A protein surface rich in charged and polar groups is awkward to bind, because water already satisfies those groups and a binder has to repay the cost of displacing it. The site here was such a surface: a stretch of beta strands flanked by helices and loops, with several acidic side chains and a few hydrophobic ones. It belongs to a PadR N-terminal domain-containing transcription regulator from an unclassified member of Candidatus Heimdallarchaeota. All structures and binding outcomes below were computed, and none was measured.

Target sequence: MSIDSLLPKWTTEFKKGYSKPLILFALAKVEKSYAYLLTKKILELTKGEISIAGSNIYPMLAKLEEDNLIASQLDESDRKFYLLTQKGKEFLGKLEIEIQKFNSSMHEIINPNQSHGDM

The starting binder was a nanobody (VHH) of 124 residues: QVQLQESGGGLVQAGGSLRLSCTVSGRTFSLTNVGWFRQAAGKGREFVAAMNTVIDKTYHTDSVKGRFTISKDSAKNTMYLQMNSLKPEDTAVYYCAHTRRSKNLDSPERYDNWGQGTQVTVSS

Co-folded model of the target and the binder:
Amino acid sequence: MSIDSLLPKWTTEFKKGYSKPLILFALAKVEKSYAYLLTKKILELTKGEISIAGSNIYPMLAKLEEDNLIASQLDESDRKFYLLTQKGKEFLGKLEIEIQKFNSSMHEIINPNQSHGDM
Amino acid sequence: QVQLQESGGGLVQAGGSLRLSCTVSGRTFSLTNVGWFRQAAGKGREFVAAMNTVIDKTYHTDSVKGRFTISKDSAKNTMYLQMNSLKPEDTAVYYCAHTRRSKNLDSPERYDNWGQGTQVTVSS
Repeated sequence: MSIDSLLPKWTTEFKKGYSKPLILFALAKVEKSYAYLLTKKILELTKGEISIAGSNIYPMLAKLEEDNLIASQLDESDRKFYLLTQKGKEFLGKLEIEIQKFNSSMHEIINPNQSHGDM
Repeated sequence: QVQLQESGGGLVQAGGSLRLSCTVSGRTFSLTNVGWFRQAAGKGREFVAAMNTVIDKTYHTDSVKGRFTISKDSAKNTMYLQMNSLKPEDTAVYYCAHTRRSKNLDSPERYDNWGQGTQVTVSS
């Protein structure tokens, strides 16, 4: 298998880990949303890097609701919308810290610090 | 799938207080809306109070504003109706009910699951 064939498979795989966090971040920015608008917002926020298919977002929403990180309610027309719970807001704040720690570690692996004494 | 159980009813003198509890079992209580309704003998179910438990917004019918307070304890999956300054006209069977709907919470037809009811009797 060529590099051009391997690279998309590997990048697709590691991006999947961000799908649920991105749902939470999107809901934090918009307060409440229908599922189809969340897929659009995530694509916008990631500048096209992460696209969640409509068929894939519903199992993710179901799991997040099962964990009480989000809730669904019905609007005036009985259309389902989603919003963060209080637990979800608190969880997202802690998750941000964990993501930042991981990103710092990955940055140091990719770009080892070689600078000393320049300051 | 969602089950509700009321408790805390009883006999009380006018001007007294009672606290009703509604314990909700099932996986959706803390994510949904709960309402309290009452039914006096020979009458339909009347809206008393409701809470959108996700945003902590509360609603009360005019006749109970300032006297009744709805609250929640999410750790115990329990809703409360604190009833102060009770009057004989508050005598009824009190029901708690559950809905995923966010609008028209004063309408009993919008609710999906109901408790068995608890009797409140206010003597003069």

Residues are numbered sequentially along each chain, without an antibody numbering scheme.

In the starting model, the binder's CDR3 loop ran alongside a target strand, with R100 and S102 both forming backbone-to-backbone hydrogen bonds to the target's L74. Binder residues R100 and R101 made salt bridges to the target's E65 and D78, respectively. From CDR1 and CDR2, N33 and N52 hydrogen-bonded to the target's Q73, while L31 and V54 rested against its A71. A script chose the replacements, and each variant was built from the best design so far, called the working design.

## Variant 1: N52D, I55T, S102P and S107R

In the binder's CDR2, N52 had hydrogen-bonded to the target's Q73 and I55 had grazed its L83. In CDR3, S102 had packed against the target's Q73 and F81 as well as bonding to L74, while S107 had no consistent contact.

By the model's reckoning, this variant was a weaker binder than the working design. It had no reliable pose in which to read new contacts. Proline lacks the backbone NH that strand pairing uses, which makes S102P a plausible suspect, but the four effects could not be separated.

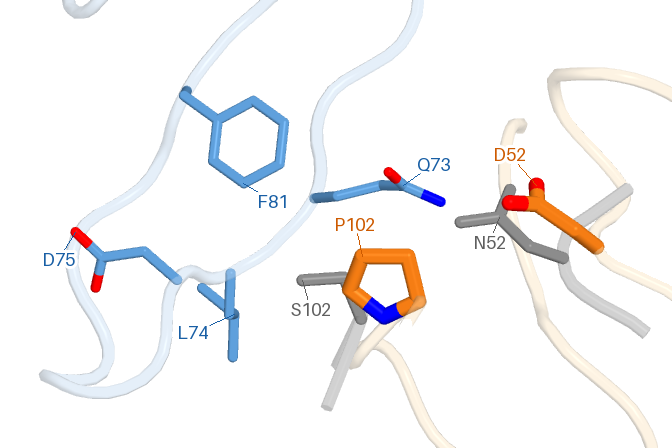
The binder's S102P and N52D near target residues Q73, L74, D75 and F81, with old side chains in gray, new ones in orange and the target's residues in blue. These views use one predicted model apiece and draw its polar contacts as dashes; the text follows the consensus of the predictions, so the two can differ.

## Variant 2: S102Y

Here the binder's S102 alone became tyrosine. Besides pairing backbones with the target's L74, the serine had made a further hydrogen bond to that residue's backbone.

Under S102Y, the interface was predicted to become weaker, and the model could not place the binder with confidence. Tyrosine keeps a hydroxyl but holds it at the far end of a ring, so it may have given up serine's short-range bond without a good substitute.

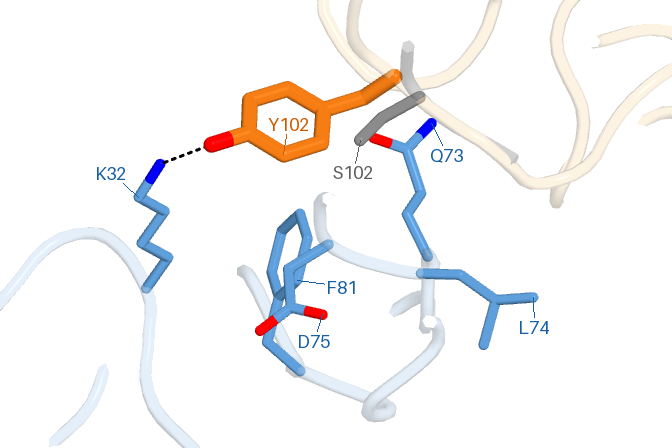
S102Y on the binder, with target residues K32, Q73, L74, D75 and F81.

## Variant 3: R110N

The binder's R110, in CDR3, had only brushed the target's D78. Asparagine shortened the side chain and removed its positive charge.

For the binder carrying R110N, the computed association was less favorable than for the working design, and no dependable pose emerged. So faint a contact does little to explain this. The arginine may have supplied longer-range attraction to the acidic site or helped to shape CDR3.

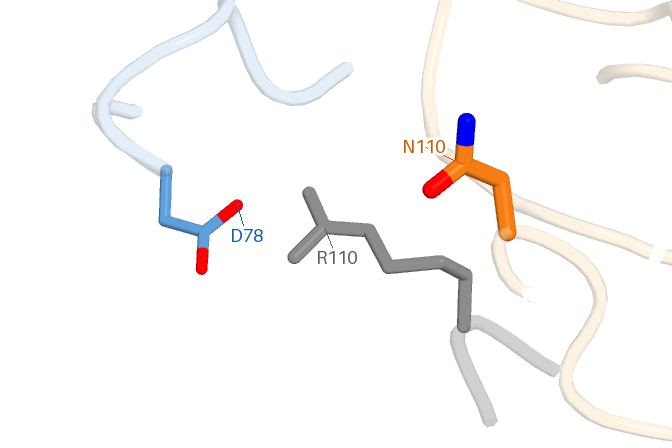
R110N on the binder, with the target's D78.

## Variant 4: S102H

Histidine replaced the binder's S102, the small residue lying against the target's Q73, L74 and F81.

With S102H in place, the binder was predicted to underperform the working design by a wide margin. Its position on the target was uncertain. As with tyrosine, a likely reading is that the ring could neither reproduce serine's hydrogen bond nor offer enough in exchange.

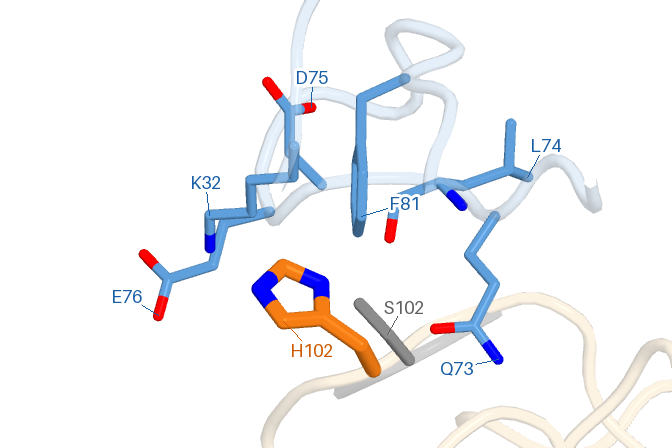
S102H on the binder, among target residues K32, Q73, L74, E76 and F81.

## Variant 5: L31D

The binder's L31, in CDR1, had packed against the target's A71. Aspartate put a negative charge in place of this hydrophobic side chain.

Relative to the working design, L31D left the predicted interaction about as strong as before. The new D31 sat close to the target's similarly charged E65, and the binder's R100 now lay near another like charge, the target's K80. These contacts look unhelpful and do not explain the tie, although it suggests that the leucine's packing mattered little. The replacement was not kept.

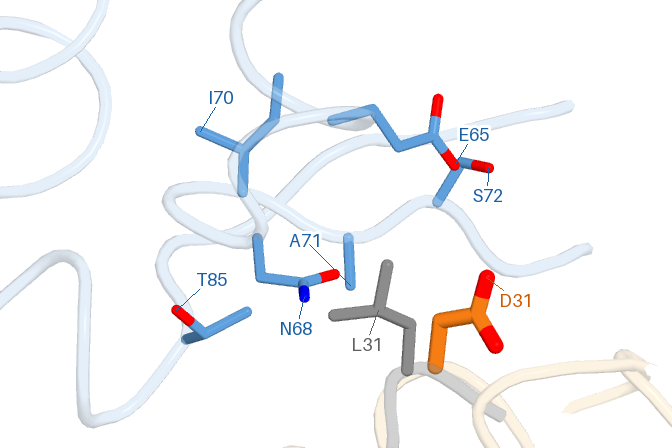
L31D on the binder, near target residues E65, N68, I70, A71 and S72.

## Variant 6: T32N

The binder's T32, also in CDR1, had made no lasting contact with the target. It became asparagine, whose amide can both donate and accept hydrogen bonds.

The model rated the T32N variant a stronger binder, and it became the working design. N32 hydrogen-bonded to the target's Q73 and to the backbone of its S72. Elsewhere, the binder's N33 lost its bond to Q73, and its F29 gained packing against the target's E66. The amide probably had the reach and geometry to engage the strand where threonine could not.

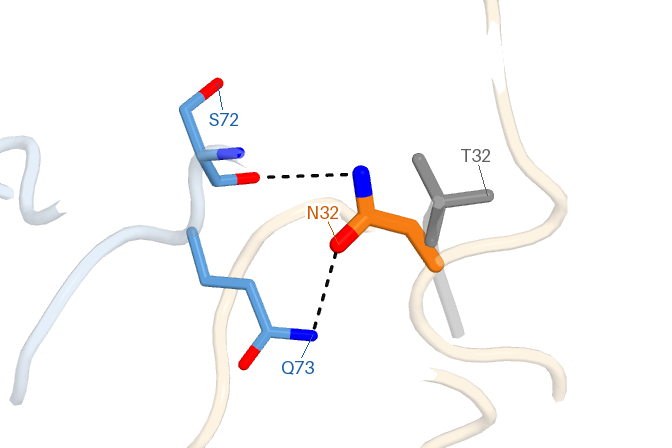
T32N on the binder, with target residues S72 and Q73.

## Variant 7: N32S, T53S, I55S and T99I

Of these four binder residues, N32 had bonded to the target's S72 and Q73, and I55 had lightly touched its L83. Neither T53 in CDR2 nor T99 in CDR3 had a regular partner on the target.

Under these replacements, the modelled interface became much weaker, with no trustworthy pose. Serine may be too short to make asparagine's bonds, though any of the other changes could have contributed by altering loop shape.

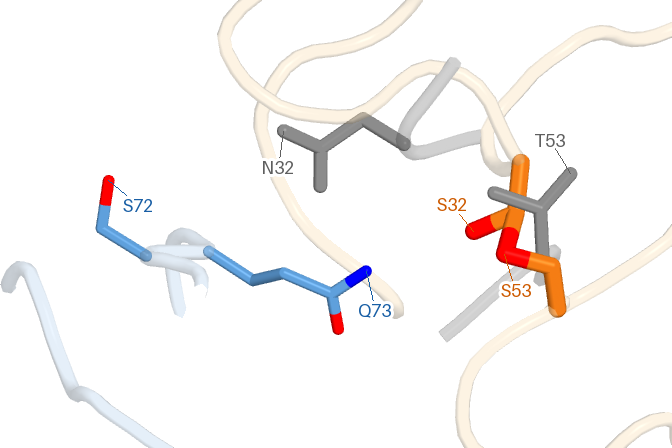
N32S and T53S near the target's S72 and Q73, with the variant laid onto the earlier design's pose.

## Variant 8: F29Y, V54I, R100F and S102E

The binder's F29 had packed against the target's E65 and E66, and V54 against A71 and L83. R100 had formed a salt bridge with E65 and lain against L74. Both R100 and S102 had paired with the L74 backbone, and S102 had also touched Q73 and F81.

For the binder carrying all four, the predicted association was favored over the working design, and the whole set was carried forward. Y29 and I54 kept their predecessors' partners. F100 gave up the salt bridge but still packed against L74, while E102 gained a salt bridge to the target's K32 and stayed against F81. Both backbone bonds to L74 survived.

The new charge pair is an appealing explanation, as is a nonpolar ring beside a leucine, but this comparison could not credit any single replacement.

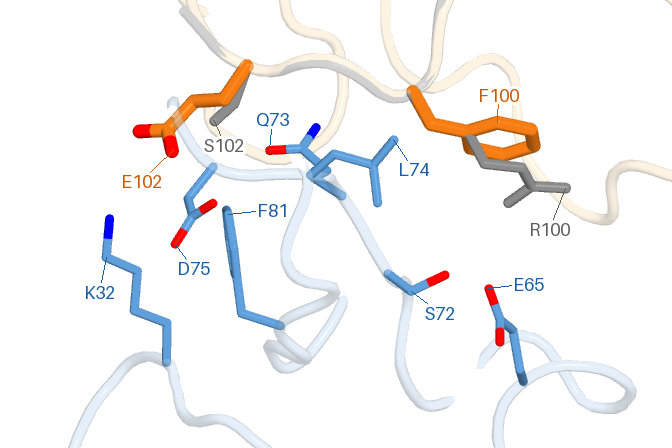
S102E and R100F on the binder, with target residues K32, E65, L74 and F81.

## Variant 9: E102Y

Tyrosine now replaced the binder's E102, which had paired its charge with the target's K32, bonded to the L74 backbone and packed against F81.

With E102Y in place, the binder fell far short of the working design in the prediction. Y102 kept the backbone bond and packed against the target's L74, D75 and F81, and the binder's K103 gained a salt bridge to the target's E76. The bridge to K32, however, was gone. The ring could evidently be accommodated, so the likelier problem was that extra packing did not make up for that particular charge pair.

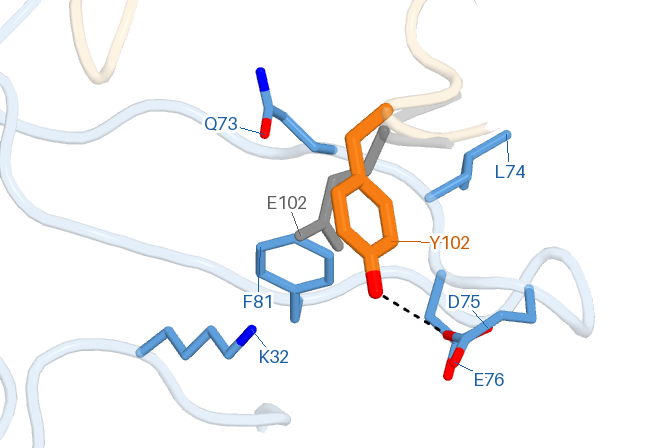
E102Y on the binder, among target residues K32, L74, D75, E76 and F81.

## Variant 10: Y29F, N32T, F100R and E102S

These replacements returned four binder positions to their starting residues. Y29 had rested on the target's E65 and E66, N32 had bonded to S72 and Q73, F100 and E102 had held L74, and E102 had bridged to K32.

Relative to the working design, the reversions made the computed interaction far weaker and left the pose unresolved. This agreed with the single replacements that had favored asparagine at binder position 32 and glutamate at 102, but it did not reveal what Y29 or F100 was worth individually.

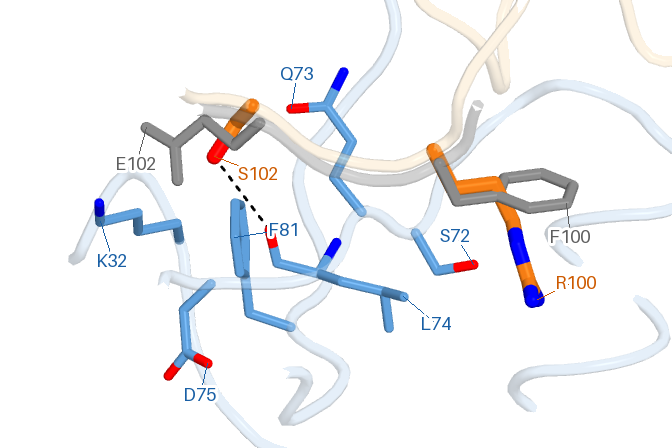
E102S and F100R on the binder, with target residues K32, S72, Q73, L74 and F81.

## Variant 11: I54L

The binder's I54 had packed against the target's A71 and L83. Leucine has the same atoms, with the branch one carbon farther from the backbone.

By the model's estimate, the I54L variant was a much weaker binder than the working design, and it lacked a convincing pose. Valine and isoleucine had both sat on this patch, and both branch at the beta carbon. That shape may matter for the fit or for the conformation of CDR2.

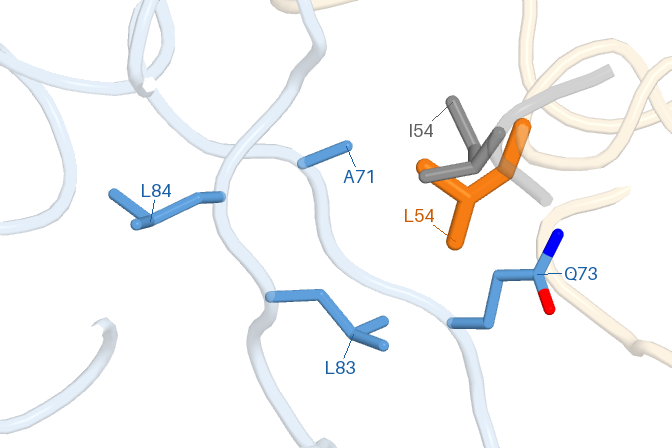
I54L on the binder, near target residues A71, Q73, L83 and L84.

## Variant 12: S30N

The binder's S30, in CDR1, had made only glancing contact with the target's N68 and A71. Asparagine offered a somewhat longer polar side chain.

Under S30N, the interface was expected to become stronger, and this variant took over as the working design. N30 formed a hydrogen bond with the target's N68, a loop residue. The extra reach probably turned a near miss into a useful pairing of polar groups.

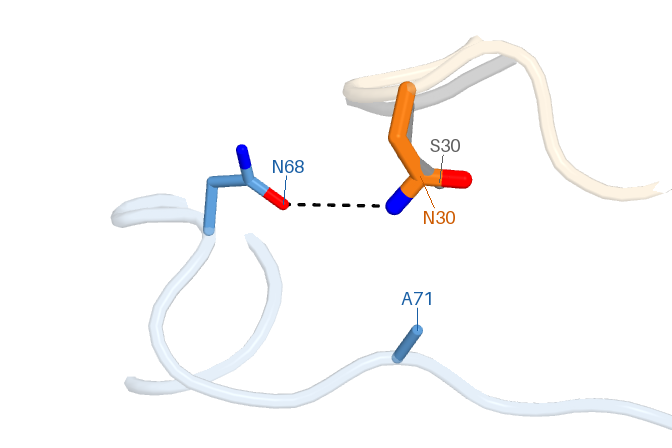
S30N on the binder, with target residues N68 and A71.

## Variant 13: N32K

The binder's N32 had hydrogen-bonded to the target's Q73 and the backbone of S72. Lysine brought a long, flexible side chain with a positive charge.

For the binder carrying N32K, the modelled association was strongly disfavored relative to the working design, and no pose could be trusted. Lysine's side chain can donate hydrogen bonds but cannot accept them, and it may have overshot the groups that the compact amide reached. A charge complementary to the site as a whole was apparently no substitute for local fit.

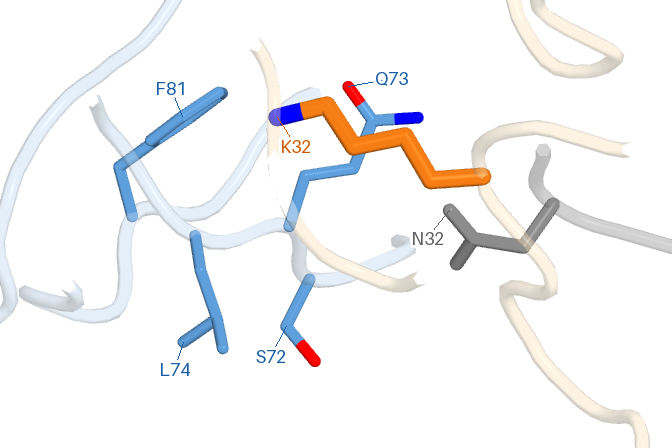
N32K near the target's S72, Q73, L74 and F81, with the variant laid onto the earlier design's pose.

## Variant 14: I55L

The binder's I55 had sat at the fringe of the interface, just touching the target's L83. It was replaced with leucine.

With I55L in place, the binder was predicted to underperform the working design. L55 actually packed more fully against L83, so the contacts do not account for the result. As at the neighboring position, beta branching might help CDR2 hold its shape.

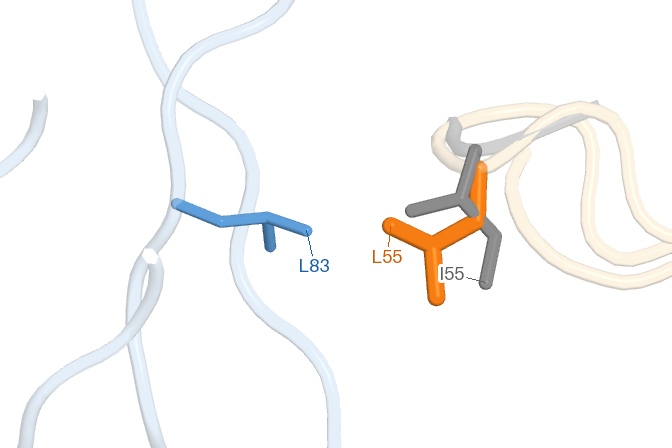
I55L on the binder, with the target's L83.

## Variant 15: Y29N, N52F, I55A and F100I

The binder's Y29 had lain against the target's E65 and E66, and N52 had hydrogen-bonded to Q73. I55 had skimmed L83, while F100 had packed against L74 and paired with its backbone.

Relative to the working design, these replacements made the predicted interaction much weaker, and the model settled on no clear pose. The variant lost two aromatic rings and swapped a hydrogen-bonding amide for a nonpolar ring. Any of these changes, or the trimming of I55, could have contributed.

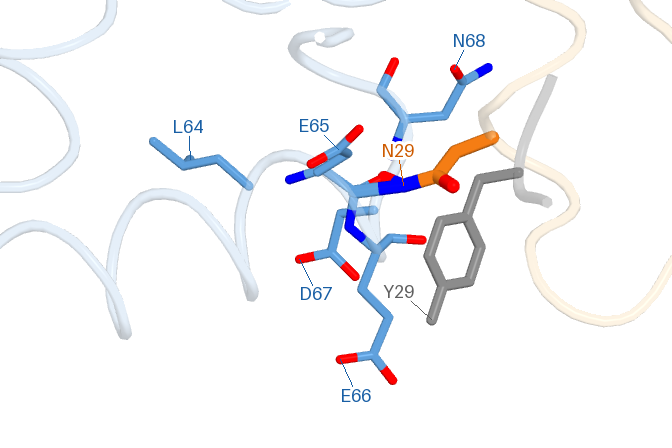
Y29N on the binder, beside target residues L64, E65, E66, D67 and N68.

## The final design

The best design overall was variant 12, which carried F29Y, S30N, T32N, V54I, R100F and S102E. It was predicted to bind far better than the starting nanobody, although confidence in its modelled interface was only moderate.

Final sequence: QVQLQESGGGLVQAGGSLRLSCTVSGRTYNLNNVGWFRQAAGKGREFVAAMNTIIDKTYHTDSVKGRFTISKDSAKNTMYLQMNSLKPEDTAVYYCAHTFREKNLDSPERYDNWGQGTQVTVSS

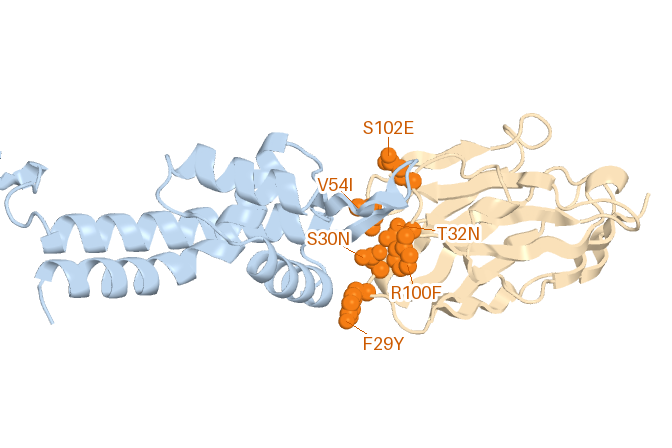
The whole final complex, with the target in pale blue, the binder in pale orange and the side chains that differ from the start as orange spheres.

## What this target wants

The predictions favored a binder whose CDR3 pairs with the backbone of the target's L74 through positions 100 and 102. At 102 they favored glutamate, which reached the target's K32. Beside it in the final model, the binder's R101 packed against L74 and bridged to D78, and its K103 rested against E76.

Compact amides suited the polar part of the site: binder N30 for the target's N68, binder N32 for S72 and Q73, and binder N52 for Q73. The evidence was most direct at 30 and 32, where single replacements improved the prediction. Packing came from a beta-branched hydrophobic residue at 54, against the target's A71 and L83, and from aromatic rings at 29 and 100, against E65 and E66 and against L74, respectively. Neither ring was tested on its own.

The predictions argued against tyrosine or histidine at binder position 102, lysine at 32, leucine at 54 or 55, and asparagine in place of R110. Proline at 102 is also suspect on chemical grounds. Overall, they favored side chains whose length, shape and charge matched a particular partner, and added contact alone did not reliably help.